The surface covered by this binder, a nanobody (VHH) of 119 residues, lies on a dirigent protein from Chenggangzhangella methanolivorans. It combines strands bearing aromatic and charged side chains with glycine-containing loops. All structures and changes in binding described here came from computation, not from measurement.

Target sequence: MMGAVVNVDGSLDRGTAGASSFLIGGITGNYEIGFDRDVSHCYYSVSISNGPGYFAFTQERFGNPNAVFVGTHRMSGTSTVATNVKFRLIVFCPAS

Starting nanobody: QVKLQESGGGLVQPGGSLRLSCASSVPISSFDVMGWYRQAPGKQRELVAGISKEGKIQYADSVKGRFTISRDDAKNTVFLQMNSLTTEDTAVYYCNAGKLSGFLLLDYWGQGTQVTVSS

Residues are numbered sequentially along each chain, not by an antibody scheme. At the start, the binder's CDR1 and CDR2 lay against the target's Leu23 to Ile27 stretch, while CDR3 reached Ile24, Phe57, Arg61, Phe62 and Phe69. The binder's framework also took part, through Tyr37, Gln44, Arg45, Leu47 and Trp109. This starting design served as the first lead.

## Design 1: D107E

Asp107, in the binder's CDR3, formed a salt bridge with target Arg61 and packed against Phe62. The D107E variant was predicted to bind more weakly than the current lead. It could not be placed reliably on the target, so its contacts are unknown. Glutamate keeps the charge but adds a methylene, which suggests that the reach of the side chain matters here.

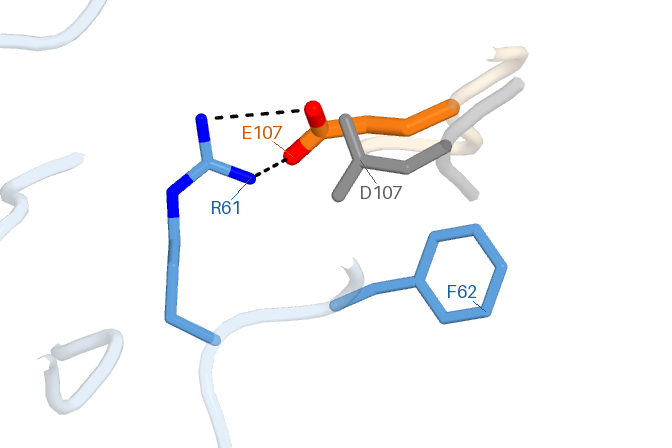
D107E beside target Arg61 and Phe62, with the old side chain gray, the new one orange and target residues blue. The close-ups each come from a single predicted structure, whose polar contacts are dashed; the discussion ignores those that don't recur across predictions.

## Design 2: S52N

Ser52, in CDR2, only grazed target Gly25. With S52N in place, predicted binding was stronger, and this design became the current lead. Asn52 packed against Gly25 and hydrogen-bonded to its backbone. Glycine leaves its main chain accessible, and the longer amide probably reached a partner that serine could not.

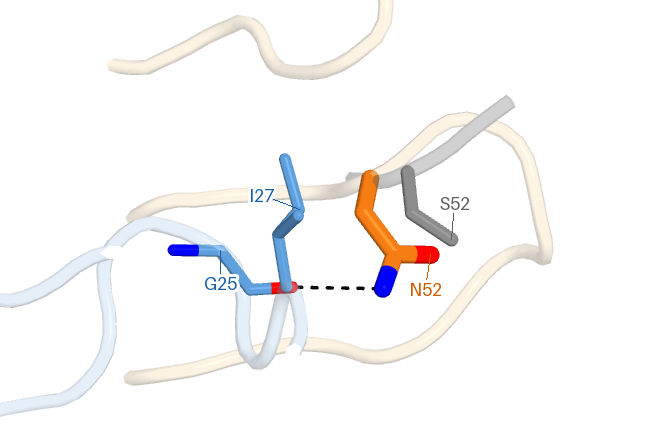
S52N with target Gly25 and Ile27.

## Design 3: V33R

Val33, in CDR1, rested against target Gly25 and Ile27. Introducing V33R sharply decreased the predicted affinity, and the models gave no dependable binding position. A long, charged arginine was probably hard to accommodate where a compact hydrophobic side chain had met the loop.

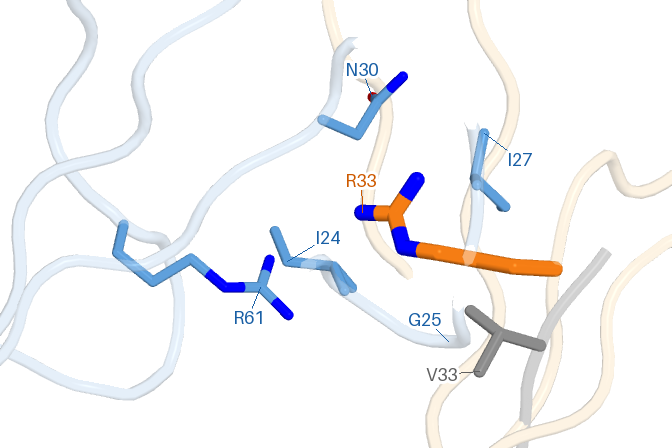
V33R with target Ile24, Gly25, Ile27, Asn30 and Arg61.

## Design 4: F103D

Phe103, in CDR3, packed against Phe57 on a target strand. F103D rendered the binder less potent at binding in the prediction. Asp103 touched target His73 but no longer Phe57. The likely cost was trading a hydrophobic contact for a small carboxylate that prefers to stay in water.

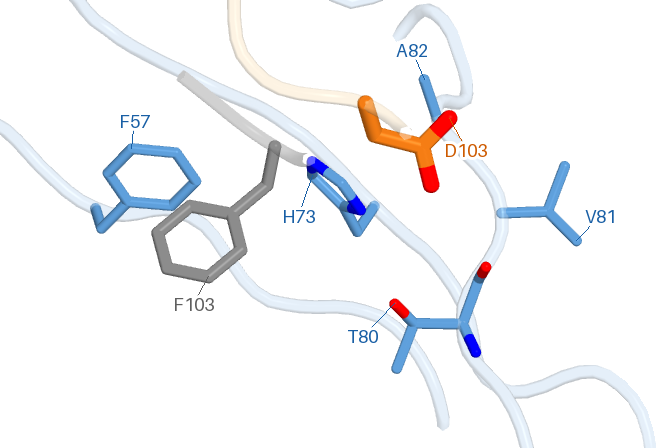
F103D with target Phe57, His73 and Thr80.

## Design 5: D107W

D107W put a large aromatic ring in place of the aspartate that paired with target Arg61 and leaned on Phe62. Binding of this variant was computed to be weaker than that of the current lead. No trustworthy arrangement of the complex emerged. Tryptophan cannot form the salt bridge, and its bulk may also have been difficult to fit.

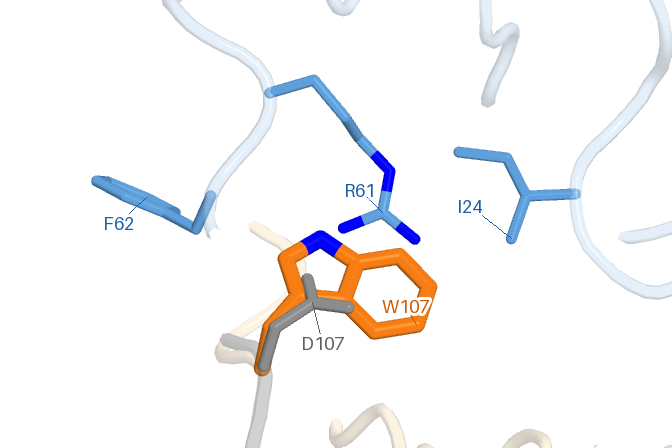
D107W with target Ile24, Arg61 and Phe62.

## Design 6: N52T

The binder's Asn52 lay against target Gly25 and hydrogen-bonded to its backbone. With N52T in place, modelled binding was far weaker than for the current lead, and the binder's position became uncertain. Threonine, like the original serine, may be too short to make that bond, and its branched shape could have crowded the loop.

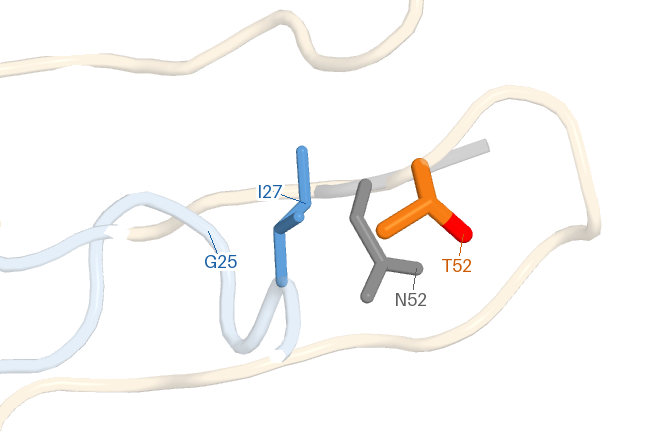
N52T with target Gly25 and Ile27.

## Design 7: Q58L

Gln58, in CDR2, hydrogen-bonded to the backbone of target Leu23 and Gly25 and packed against the latter. Introducing Q58L greatly reduced the expected affinity. The complex could not be modelled with confidence. Leucine is similar in size but has no polar side-chain atoms, so it probably left those backbone groups without partners.

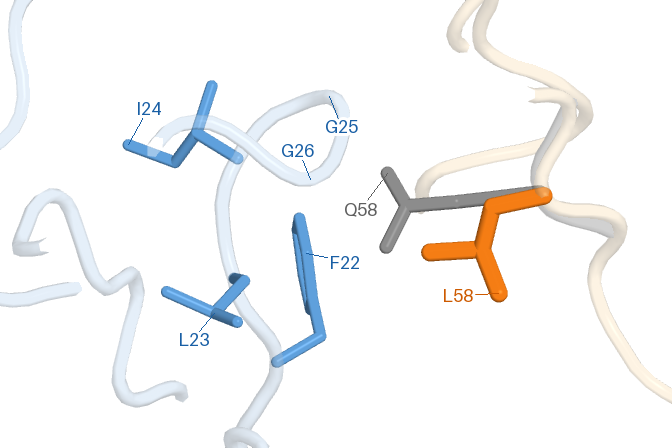
Q58L with the target stretch from Phe22 to Gly26.

## Design 8: G98V

Gly98, in CDR3, had no consistent contact with the target. G98V made the binder a much more potent one in the prediction, and it joined S52N in the current lead.

Val98 itself only brushed target Arg61, but contacts shifted elsewhere. The binder's Asn52 now packed against Ile27, and its Leu100 against Ile27 and Asn30, while Leu105 lost its contact with Ile24. Valine restricts the backbone far more than glycine does, so it may have settled CDR3 into a shape that suited the target.

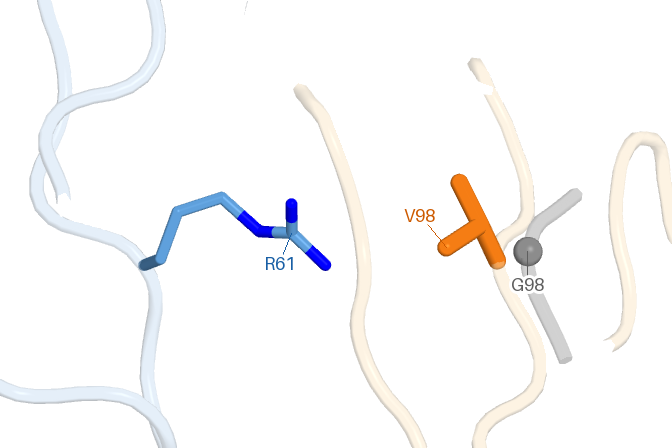
G98V with target Arg61.

## Design 9: E54D

Glu54, in CDR2, made no lasting contact with the target. The E54D variant was predicted to bind on a par with the current lead and was not kept. Asp54 also stayed clear of the target, which probably explains why shortening the side chain mattered little. Elsewhere, the binder's Tyr37 gained packing against target Glu32, and its Arg45 against Asn64, without evident benefit.

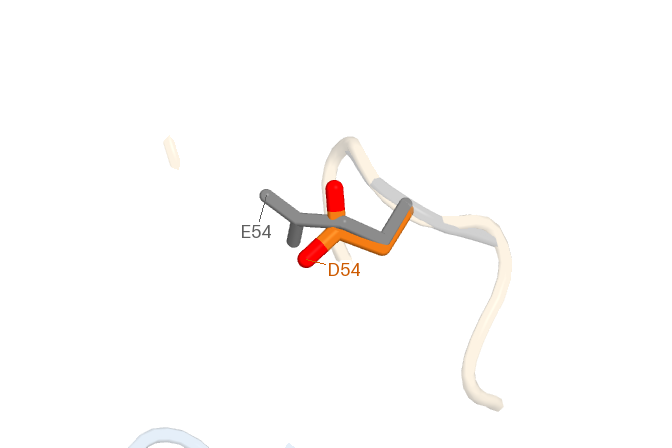
E54D, with no target residue near enough to be drawn.

## Design 10: S101K

Ser101, in CDR3, did not touch the target consistently. With S101K in place, computed binding was stronger, and the current lead became S52N/G98V/S101K. Lys101 had no stable partner on the target either, so the contacts do not explain the gain. An effect on overall charge or loop shape is possible but speculative.

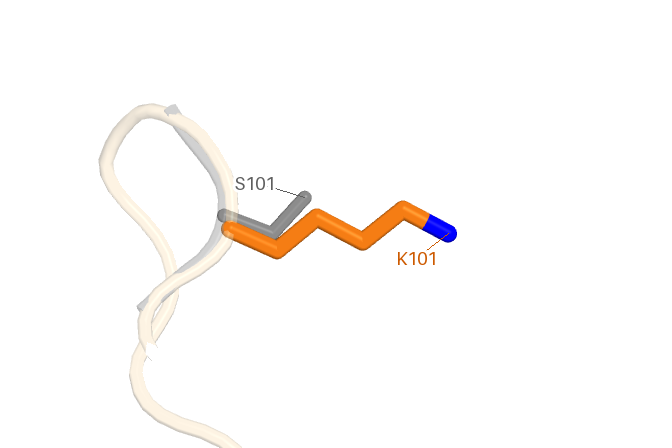
S101K, with no target residue within drawing range.

## Design 11: N96F

Asn96, at the base of CDR3, lightly touched target Arg61. Introducing N96F lowered the predicted affinity by a large margin. Phe96 likewise only skimmed Arg61, and the binder's Leu105 lost the packing it had by then acquired against that arginine. The ring may have disturbed neighboring CDR3 residues while adding little contact of its own.

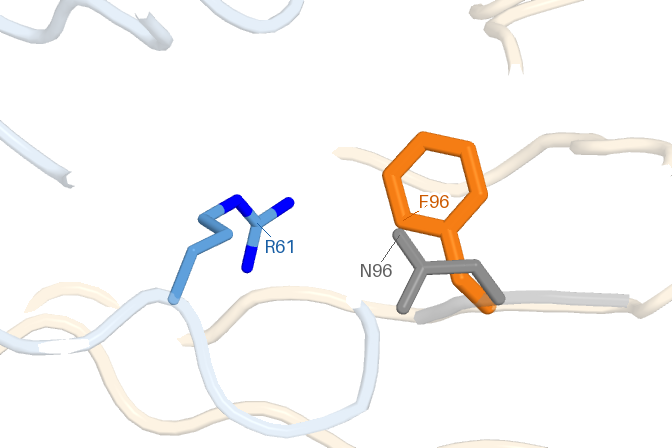
N96F with target Arg61.

## Design 12: E54D

E54D was tried again, now alongside Lys101, with the binder's Glu54 still making no regular target contact. The mutation left the binder neither more nor less potent in the prediction and was set aside. Asp54 again found no partner, although the binder's Gln44 picked up a contact with target Arg37. Either acid appeared acceptable at this peripheral position.

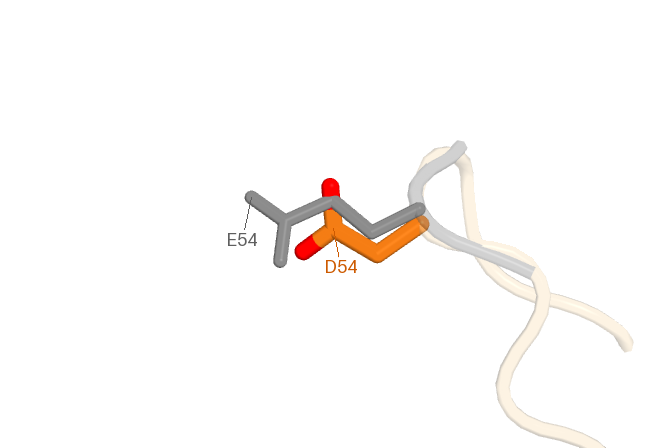
E54D, shown without target residues because none lies close enough.

## Design 13: F103L

In the current lead, the binder's Phe103 packed against both Phe57 and His73 of the target. Modelled binding of the F103L variant was comparable, and the lead retained phenylalanine. Leu103 preserved both contacts. Set beside the aspartate result, this suggests that the site needs hydrophobic bulk but not necessarily an aromatic ring.

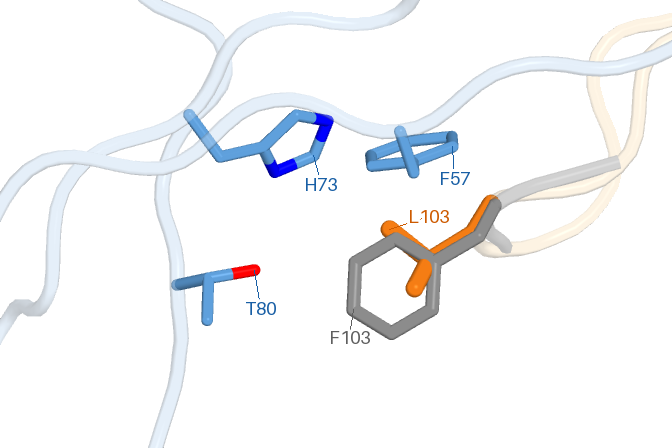
F103L with target Phe57, His73 and Thr80.

## Design 14: I57T

The binder's Ile57, in CDR2, had no persistent contact with the target. With I57T in place, expected binding was about the same as for the current lead, which stayed unchanged. Thr57 made no such contact either. Although it sits next to Gln58, this side chain probably contributed little to the interface.

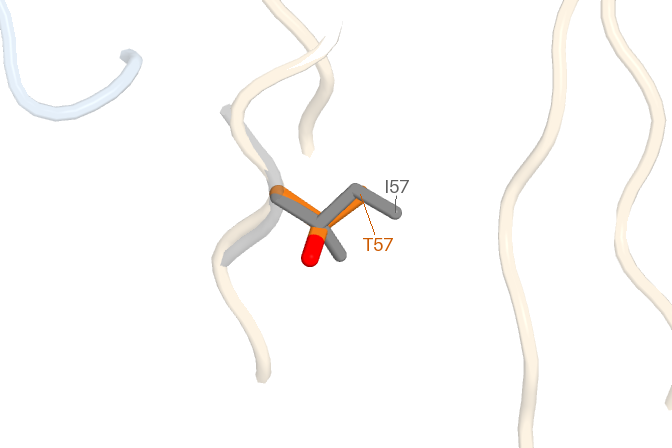
I57T, with no target residue near enough to appear.

## Design 15: F103E

F103E placed an acid where the binder's phenylalanine lay against target Phe57 and His73. Introducing it decreased the predicted affinity. Glu103 still touched both residues, so reaching them was evidently not enough. With leucine tolerated and both acids disfavored, the likely problem was holding a negative charge against a largely nonpolar patch.

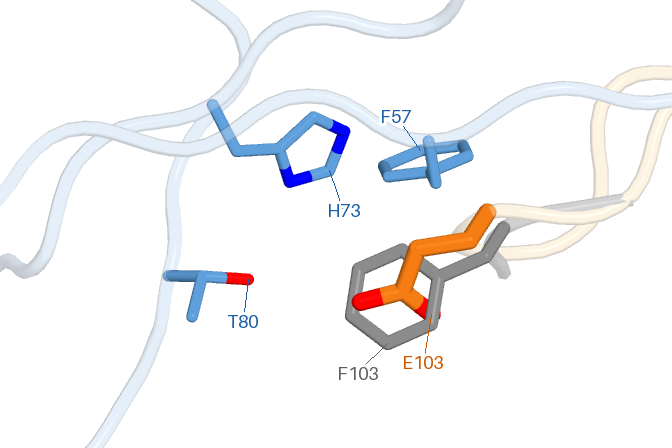
F103E with target Phe57, His73 and Thr80.

## Design 16: D107W

D107W was revisited in the lead carrying Val98 and Lys101, where the binder's Asp107 still paired with target Arg61 and packed against Phe62. It rendered the binder far less potent in the prediction, and once more no convincing complex was obtained. Together with the glutamate result, this points to a need for both negative charge and a short side chain.

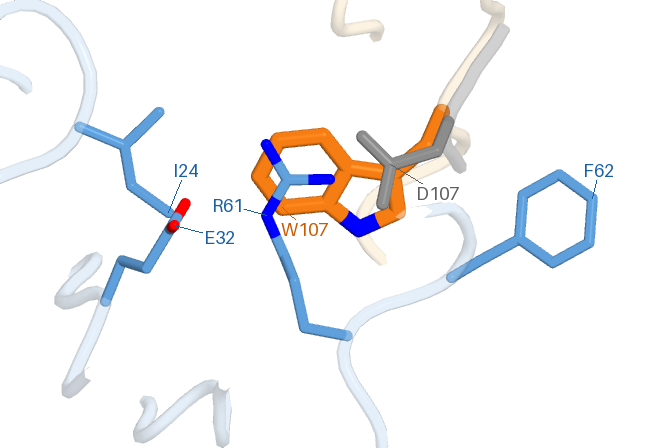
D107W with target Ile24, Glu32, Arg61 and Phe62.

## The resulting design

The best design overall was S52N/G98V/S101K. It was predicted to bind far more strongly than the starting nanobody, with moderate confidence in the modelled interface.

Final sequence: QVKLQESGGGLVQPGGSLRLSCASSVPISSFDVMGWYRQAPGKQRELVAGINKEGKIQYADSVKGRFTISRDDAKNTVFLQMNSLTTEDTAVYYCNAVKLKGFLLLDYWGQGTQVTVSS

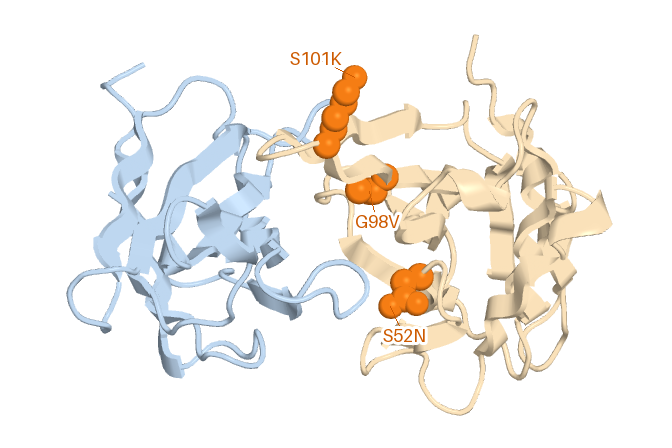
The whole final complex, with the target pale blue, the binder pale orange and the side chains that differ from the start as orange spheres.

## What this target wants from a binder

Along the target's Leu23 to Ile27 stretch, the predictions favored amides that hydrogen-bond to the backbone, supplied by binder Asn52 and Gln58, with the compact, nonpolar Val33 alongside. At target Arg61 and Phe62, they favored the short acid Asp107. Against target Phe57 and His73, they favored a hydrophobic residue at binder position 103, either phenylalanine or leucine. Within CDR3, valine was preferred to glycine at 98, perhaps for loop shape, and lysine to serine at 101, for unclear reasons.

Other binder contacts were present but never tested by mutation. Tyr37 hydrogen-bonded to target Glu32 and Arg61, Arg45 to the backbone of Gly63, and Trp109 to that of Phe62. Leu47, Leu100 and Leu105 packed against target Phe22, Ile27 and Phe69, respectively.

Binder positions 54 and 57 tolerated the modest changes tried. The predictions argued against arginine at 33, threonine at 52, leucine at 58, phenylalanine at 96, an acid at 103, and a longer or bulkier replacement for Asp107.